# A minibinder against a suppressor of fused domain protein

The target is a suppressor of fused domain protein from Micrococcaceae: MTREATPAHLLSRWGEPARRATFEGQDLSIEILKWDAEATGEGVDIYVTVGSGIGNLKNENTAKHRTEFLLGLHPAQDAVVGSLASLGIYELKVGATIKSGDTVPSDGPLWPGTEMMAFLILEQEEVIPKSQLSDGSHVHFLQAIPLHESELIFKRSYGVEALMGWWEDNMVPFWDPNRGPAVPDL

The starting design is an 87-residue minibinder: MYRYTDEEFERFLELHLRILLEFFRSRLFRGEPDFSLRVVRDGFVSEMERRGDRVRARFYDPNGRLLFEKDYPFEDVLTGSIEELRR

Predicted structure:
């Protein structure tokens, strides 16, 4: 079986990924590519969805504009590939409805041993800029951050700006897969 | 030819079963009577295919050899532990 090619815009940025996982169904295909912290220069390992392109899923708006996700963790937590693939497949299947500031709850823990159960989705351009692919379509990368349930509840009550501001003021290590919940006492 | 240890095989089986079960149990897919998913990682391949009330799981090593194949009632996929489903 031949290796799947790494998309050119990611290859030129970080070289070949250290690992990959491929998820294929009847009308869907997605890969999760992982680069080690040394390759990214970001101080974290980075997992990136690759929707493997032109899905024939329900939302025709995705034909020219695609959304992918990136997730940074340190240390690595490779078991996250299942939850991240589920996020990417959801976006492909329901058609580009996930936006910055959204939260996407999972049916259970994001990986074995964690209490985190949702992704917070944020705009970013610094880690992976928006790119134009060789077929003329555009890809936009959103950051996914694991959340504890209390953080999800806080965000729903007070908004994403309040949560992010509190995290910033308290230097919350949002990239740490072993972190505890971090919300203000109310 | 790819070589792997018994420990590597056991990690593959547990990880891939857990991933597949999470998908088939999810609200997005549990209502789909015809759904399949193929997962490839570290050369190991797993497939789970639902047809109505039955689910077929097939697991392959990095050389394409079928190592594990089982057929389950979908109810067992919804409720079974990994240990139970491996028996």

The site on the target includes a strand running from Arg19 to Gly25, a helical stretch from Asp78 to Val94, and a loop bearing Asp107 and Pro109 to Pro112. The binder pairs its first strand with the target strand and lays its first helix, with the loop that follows, across the rest of the site.

All structures and outcomes here are computed, so each shift in binding is a prediction rather than a measurement. Every round is compared with the working design, the best variant up to that point.

## The paired strands

Round 1 combines R41K and D42P, and predicted binding is sharply reduced. In the starting design, binder Arg41 forms a salt bridge with target Asp78, and binder Asp42 forms another with target Arg19. The variant cannot be placed reliably on the target. Proline removes the negative charge and restricts the backbone, a plausible cause, but the two changes cannot be separated.

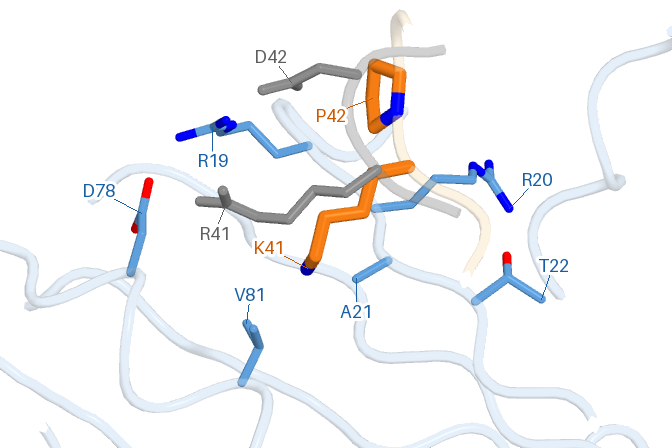
R41K and D42P overlaid on the earlier pose, with old side chains gray, new ones orange and target residues, including Arg19, Ala21 and Asp78, blue. Only one of the repeated predictions is pictured each time, with dashes for its possible hydrogen bonds; the discussion ignores those that don't recur across predictions.

R38H, in round 2, is also expected to reduce affinity greatly. Binder Arg38 holds target Glu24 through both a backbone hydrogen bond and a salt bridge. Histidine is shorter and mostly neutral, so it probably gives up the charge pairing, though there is no trustworthy model of the complex to confirm this.

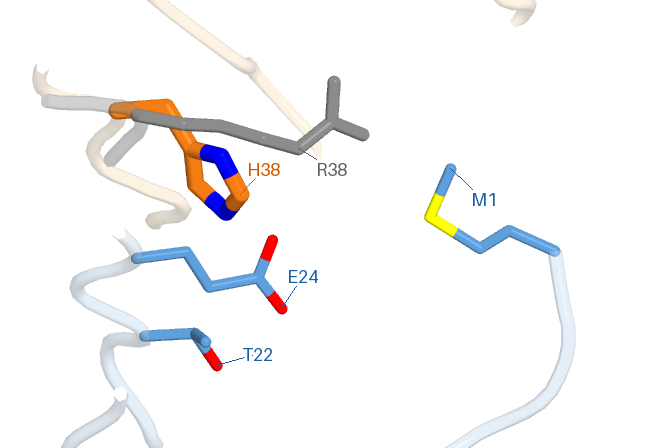
R38H overlaid on the earlier pose, near target Thr22 and Glu24.

With V40Y in round 3, predicted binding is reduced. Binder Val40 makes a backbone hydrogen bond with target Thr22, while the tyrosine variant's placement is uncertain. Valine's branched side chain favors an extended backbone, and a bulky ring may fit these paired strands less well.

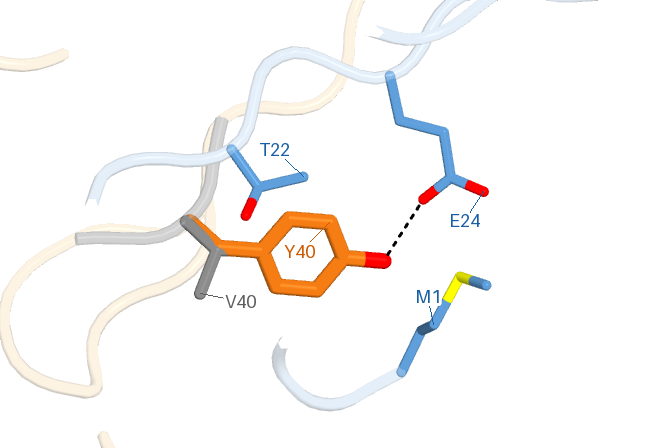
V40Y beside target Thr22 and Glu24.

## The loop after the binder's helix

Round 4 makes S26A, and predicted binding falls steeply. Binder Ser26 only grazes target Asp107, and the alanine variant has no dependable docked structure. The contacts do not explain so large a loss, although the hydroxyl might help shape the binder's own loop.

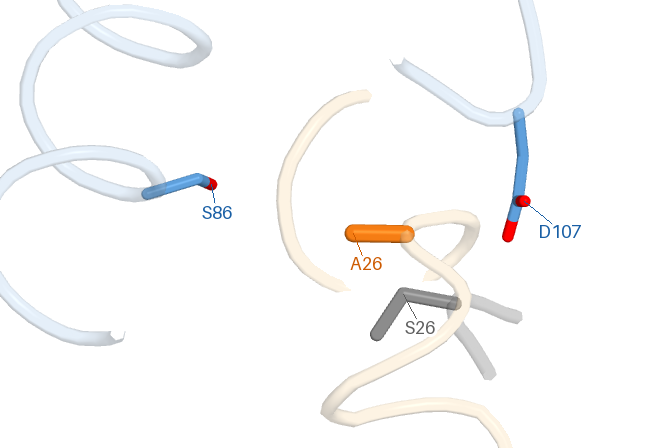
S26A near target Ser86 and Asp107.

In round 5, F29V is expected to reduce affinity by a wide margin. Binder Phe29 rests against target Ile89 and Lys93. Valine is hydrophobic too, but may be too short to reach them, and its variant yields no convincing complex. The starting sequence remains the working design.

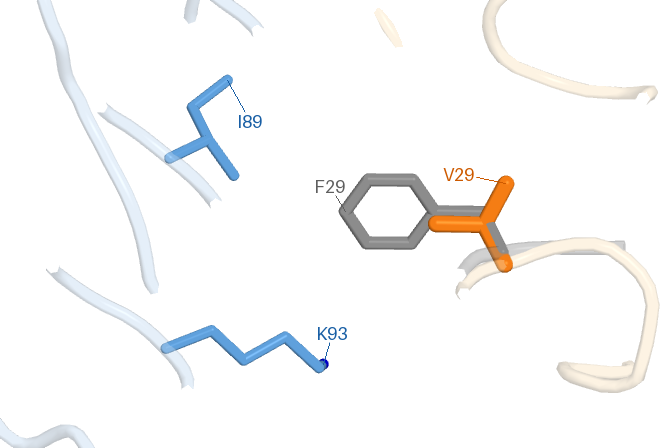
F29V overlaid on the earlier pose, with target Ile89 and Lys93.

## Between the target's strand and helix

Round 6 makes R41F, and predicted binding is greatly improved. Binder Arg41 touches target Ala21 and pairs with Asp78, but also sits near the like charge of target Arg19. Phe41 instead packs against target Arg19, Arg20, Ala21, Asp78 and Val81, and binder Leu37 gains contact with target Glu24. Broader packing and relief from repulsion appear to outweigh the lost salt bridge, since even charged residues offer carbon surfaces to a ring. R41F is carried forward.

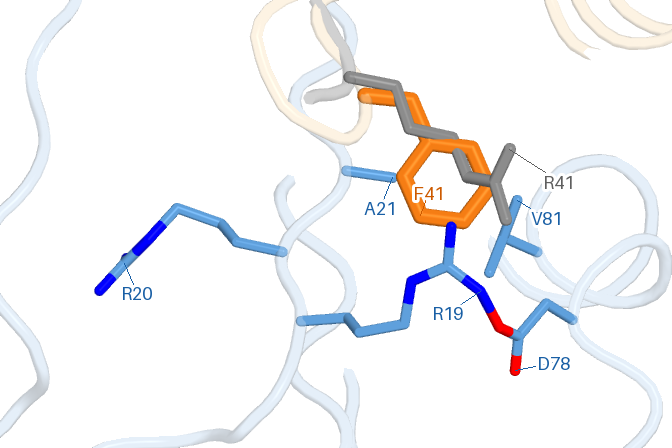
R41F among target Arg19, Arg20, Ala21, Asp78 and Val81.

Together, F23Y and L37N strongly reduce predicted binding in round 7. On the binder's helix, Tyr23 keeps the old ring's contacts with target Phe23 and Ala85. On its strand, Leu37 packs against target Phe23 and Glu24, whereas Asn37 merely brushes Glu24 and Gly25. Binder Phe29 also loses target Lys93. Lost hydrophobic cover is a likely cost, though the added hydroxyl may contribute.

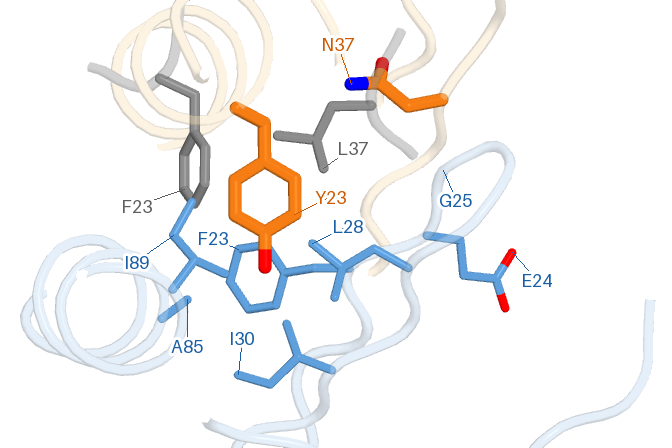
F23Y and L37N with target Phe23, Glu24, Gly25 and Ala85.

## The binder's helix and adjoining loop

Round 8 pairs R11K with L28D, and predicted binding is again much reduced. On the binder's helix, Arg11 lies near the like-charged target Arg19, while Lys11 makes no lasting contact. In the binder's loop, Asp28 still touches target Lys93, as leucine does, but no salt bridge appears. Aspartate may be a poorer partner for the lysine's hydrocarbon stem, although neither change is tested alone.

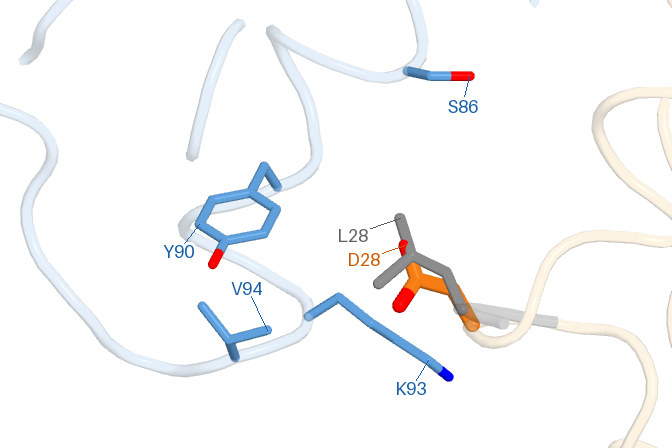
L28D near target Tyr90, Lys93 and Val94.

E22S leaves predicted binding essentially unchanged in round 9. Binder Glu22 skims target Gly82, Ser83 and Pro109, whereas Ser22 sits against Gly82 and hydrogen-bonds to the backbone of target Ala79 and Leu110. Binder Leu15 and Arg18 gain contacts, while binder Ile19, Arg27 and Leu37 lose some. The gains and losses seem to cancel, and the change is not kept.

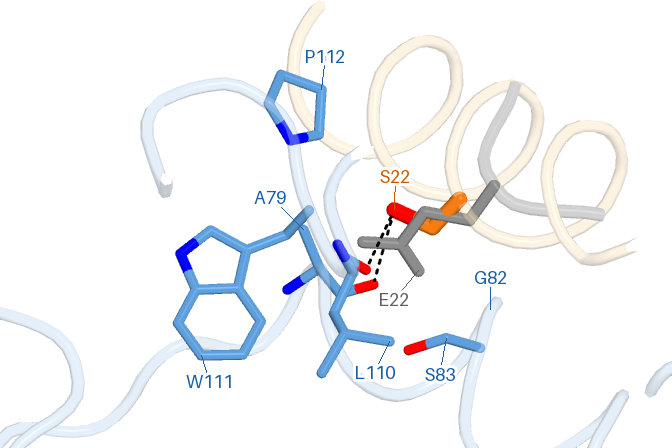
E22S with the old binder overlaid on the new pose, near target Ala79, Gly82 and Leu110.

## Around target Phe23, Glu24 and Leu28

Round 10 introduces F12L and L37F, a pair expected to reduce affinity severely. On the binder's helix, Phe12 has a marginal contact with target Arg19 that Leu12 does not sustain. At binder position 37, packing shifts from target Phe23 and Glu24 to Glu24 and Gly25. Both asparagine and phenylalanine thus lose target Phe23, suggesting that leucine's shape matters as well as its hydrophobicity, though each comes with a second change.

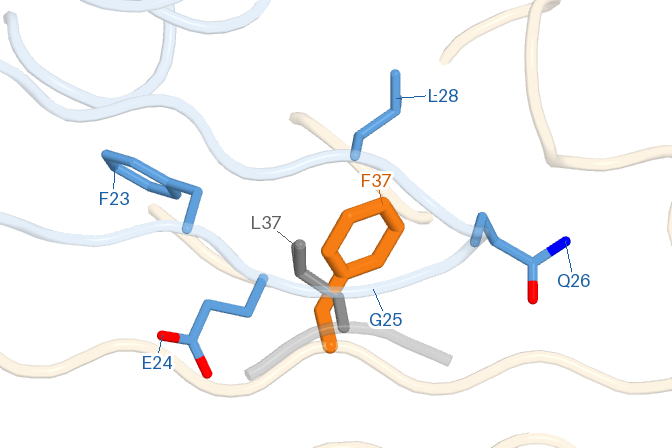
L37F beside target Phe23, Glu24 and Gly25.

Predicted binding is greatly reduced by R38Y in round 11. Binder Tyr38 retains the backbone hydrogen bond with target Glu24 but lacks arginine's salt bridge to it. Taken with the histidine result, this suggests that strand pairing alone is not enough here and that the long, positive side chain matters.

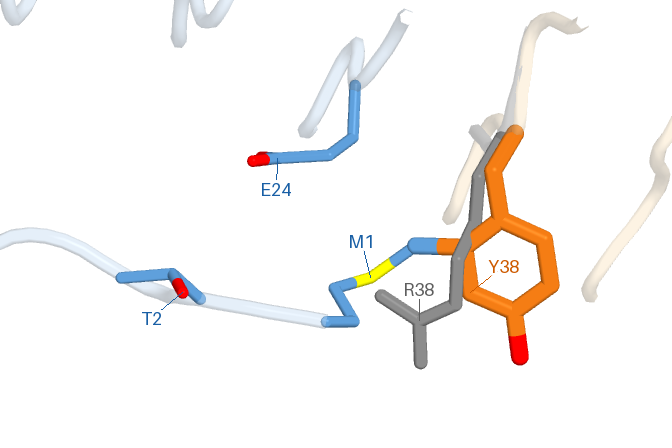
R38Y with target Met1, Thr2 and Glu24.

Round 12 combines F29Y and F35V, with a large reduction in predicted binding. In the working design, binder Phe29 contacts target Leu28, Ile89 and Lys93, of which Tyr29 keeps only Ile89. Binder Phe35 also lies against target Leu28, a contact that Val35 fails to hold, and binder Phe41 loses target Val81. New contacts elsewhere, including a salt bridge from binder Arg30 to target Asp107, apparently do not compensate. Either change could be responsible, and the working design still carries only R41F.

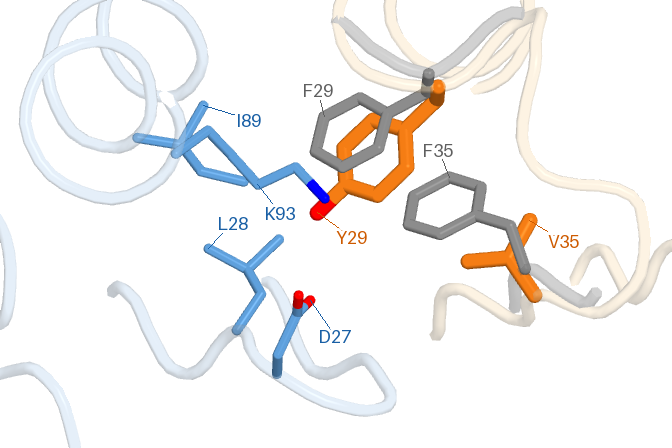
F29Y and F35V near target Leu28, Ile89 and Lys93.

## The helix against the target's proline-containing loop

R18F, in round 13, is expected to enhance affinity. Binder Arg18 touches target Pro112, while Phe18 spreads across Leu110, Trp111 and Pro112. These largely nonpolar residues plausibly suit an aromatic ring better than a charged group. Elsewhere, binder Glu22 gains packing against target Ser83, and binder Leu37 loses target Glu24. R18F joins the working design.

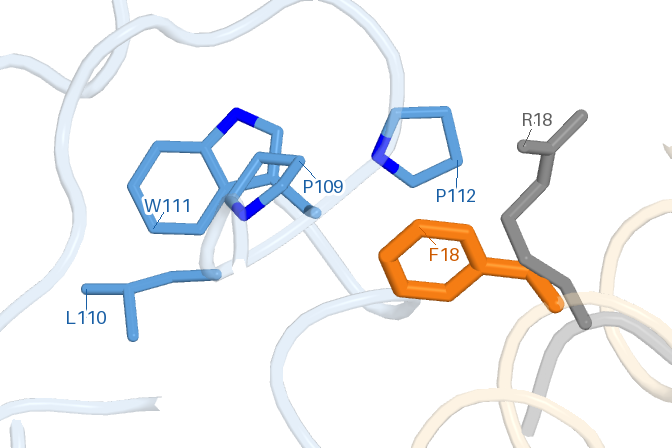
R18F against target Pro109, Leu110, Trp111 and Pro112.

In round 14, predicted binding is about the same after E22D. Binder Glu22 packs against target Ser83 and hydrogen-bonds to it, whereas the shorter Asp22 only just reaches target Ser83, Ser86 and Pro109. Binder Leu37 picks up target Leu28. The lost hydrogen bond seems to be worth little overall, and glutamate stays.

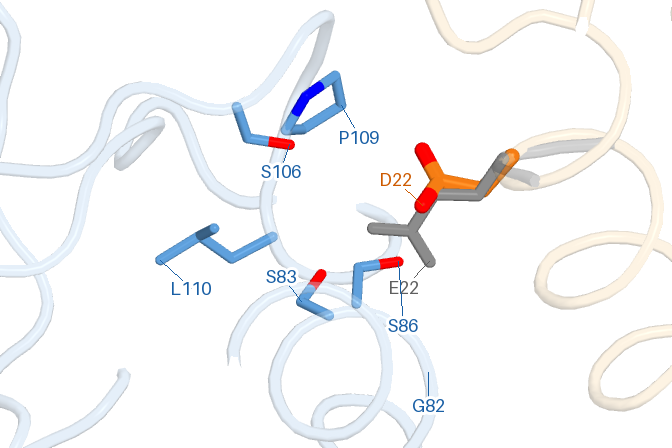
E22D near target Ser83, Ser86 and Pro109.

Round 15 brings R11F and E22L, and predicted binding is improved. Binder Arg11 has no persistent target partner in the working design, whereas Phe11 lies on target Asp78 and Ala79. Binder Leu22 exchanges glutamate's contacts with target Ser83 for packing on Gly82, whose lack of a side chain allows a close approach. Binder Glu14 gains target Pro112, while binder Phe23 loses target Ala85. A broader nonpolar helix face may explain the gain, but neither change can take the credit alone. Both are kept.

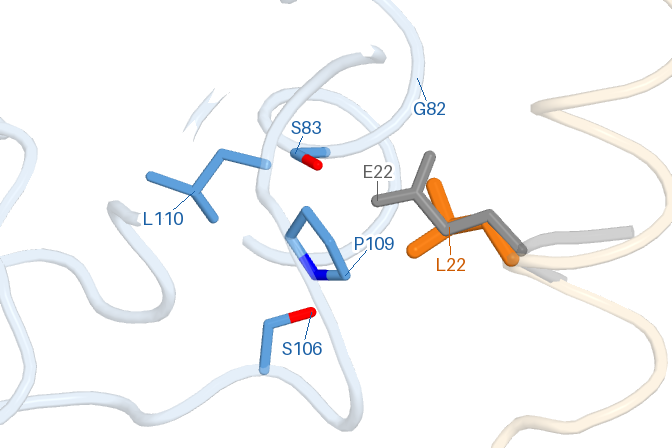
E22L near target Gly82, Ser83 and Pro109.

## The whole interface

The best design of the series carries R11F, R18F, E22L and R41F. Its interface is modelled with confidence, and its predicted binding is greatly improved over the start.

Its sequence is: MYRYTDEEFEFFLELHLFILLLFFRSRLFRGEPDFSLRVVFDGFVSEMERRGDRVRARFYDPNGRLLFEKDYPFEDVLTGSIEELRR

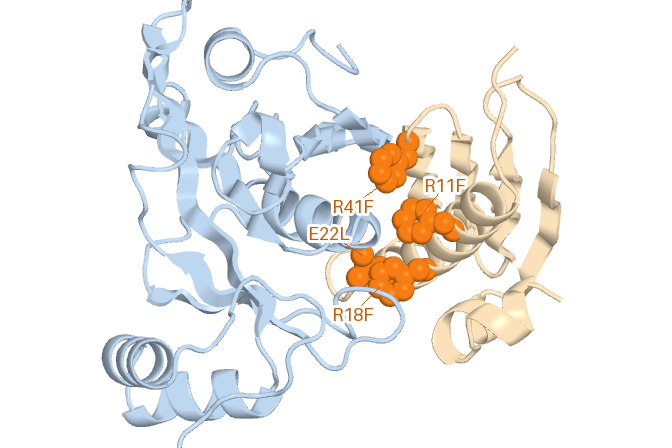
The final complex, with the target pale blue, the binder pale orange and side chains that differ from the start as orange spheres.

The predictions favor a binder that pairs with the target strand and sets nonpolar side chains over the neighboring helix and loop. The clearest preferences are for phenylalanine at binder position 41, between target Arg19 and Val81, and at position 18, against target Leu110 to Pro112. Binder Phe11 and Leu22 are favored as a pair, while exchanges among the polar residues tried at position 22 make little difference.

Along the binder's strand, the predictions favor Arg38 and Val40, whose backbones bond to target Glu24 and Thr22. Arginine's charge probably helps, although its salt bridge is not seen in the final model. In the binder's loop, they favor Phe29 against target Ile89 and Lys93, and Ser26 for reasons that remain unclear. Binder Phe23, Leu28, Phe35, Leu37 and Asp42 also look worth keeping, on the weaker evidence of paired changes.

The predictions argue against arginine at binder position 41, close to target Arg19, and against histidine or tyrosine facing target Glu24. They also caution against shrinking the binder's hydrophobic contact residues or making them polar. Extra bulk is no general remedy, as the variants with Tyr40 and Phe37 suggest: a ring is favored where it finds additional target surface to lie against.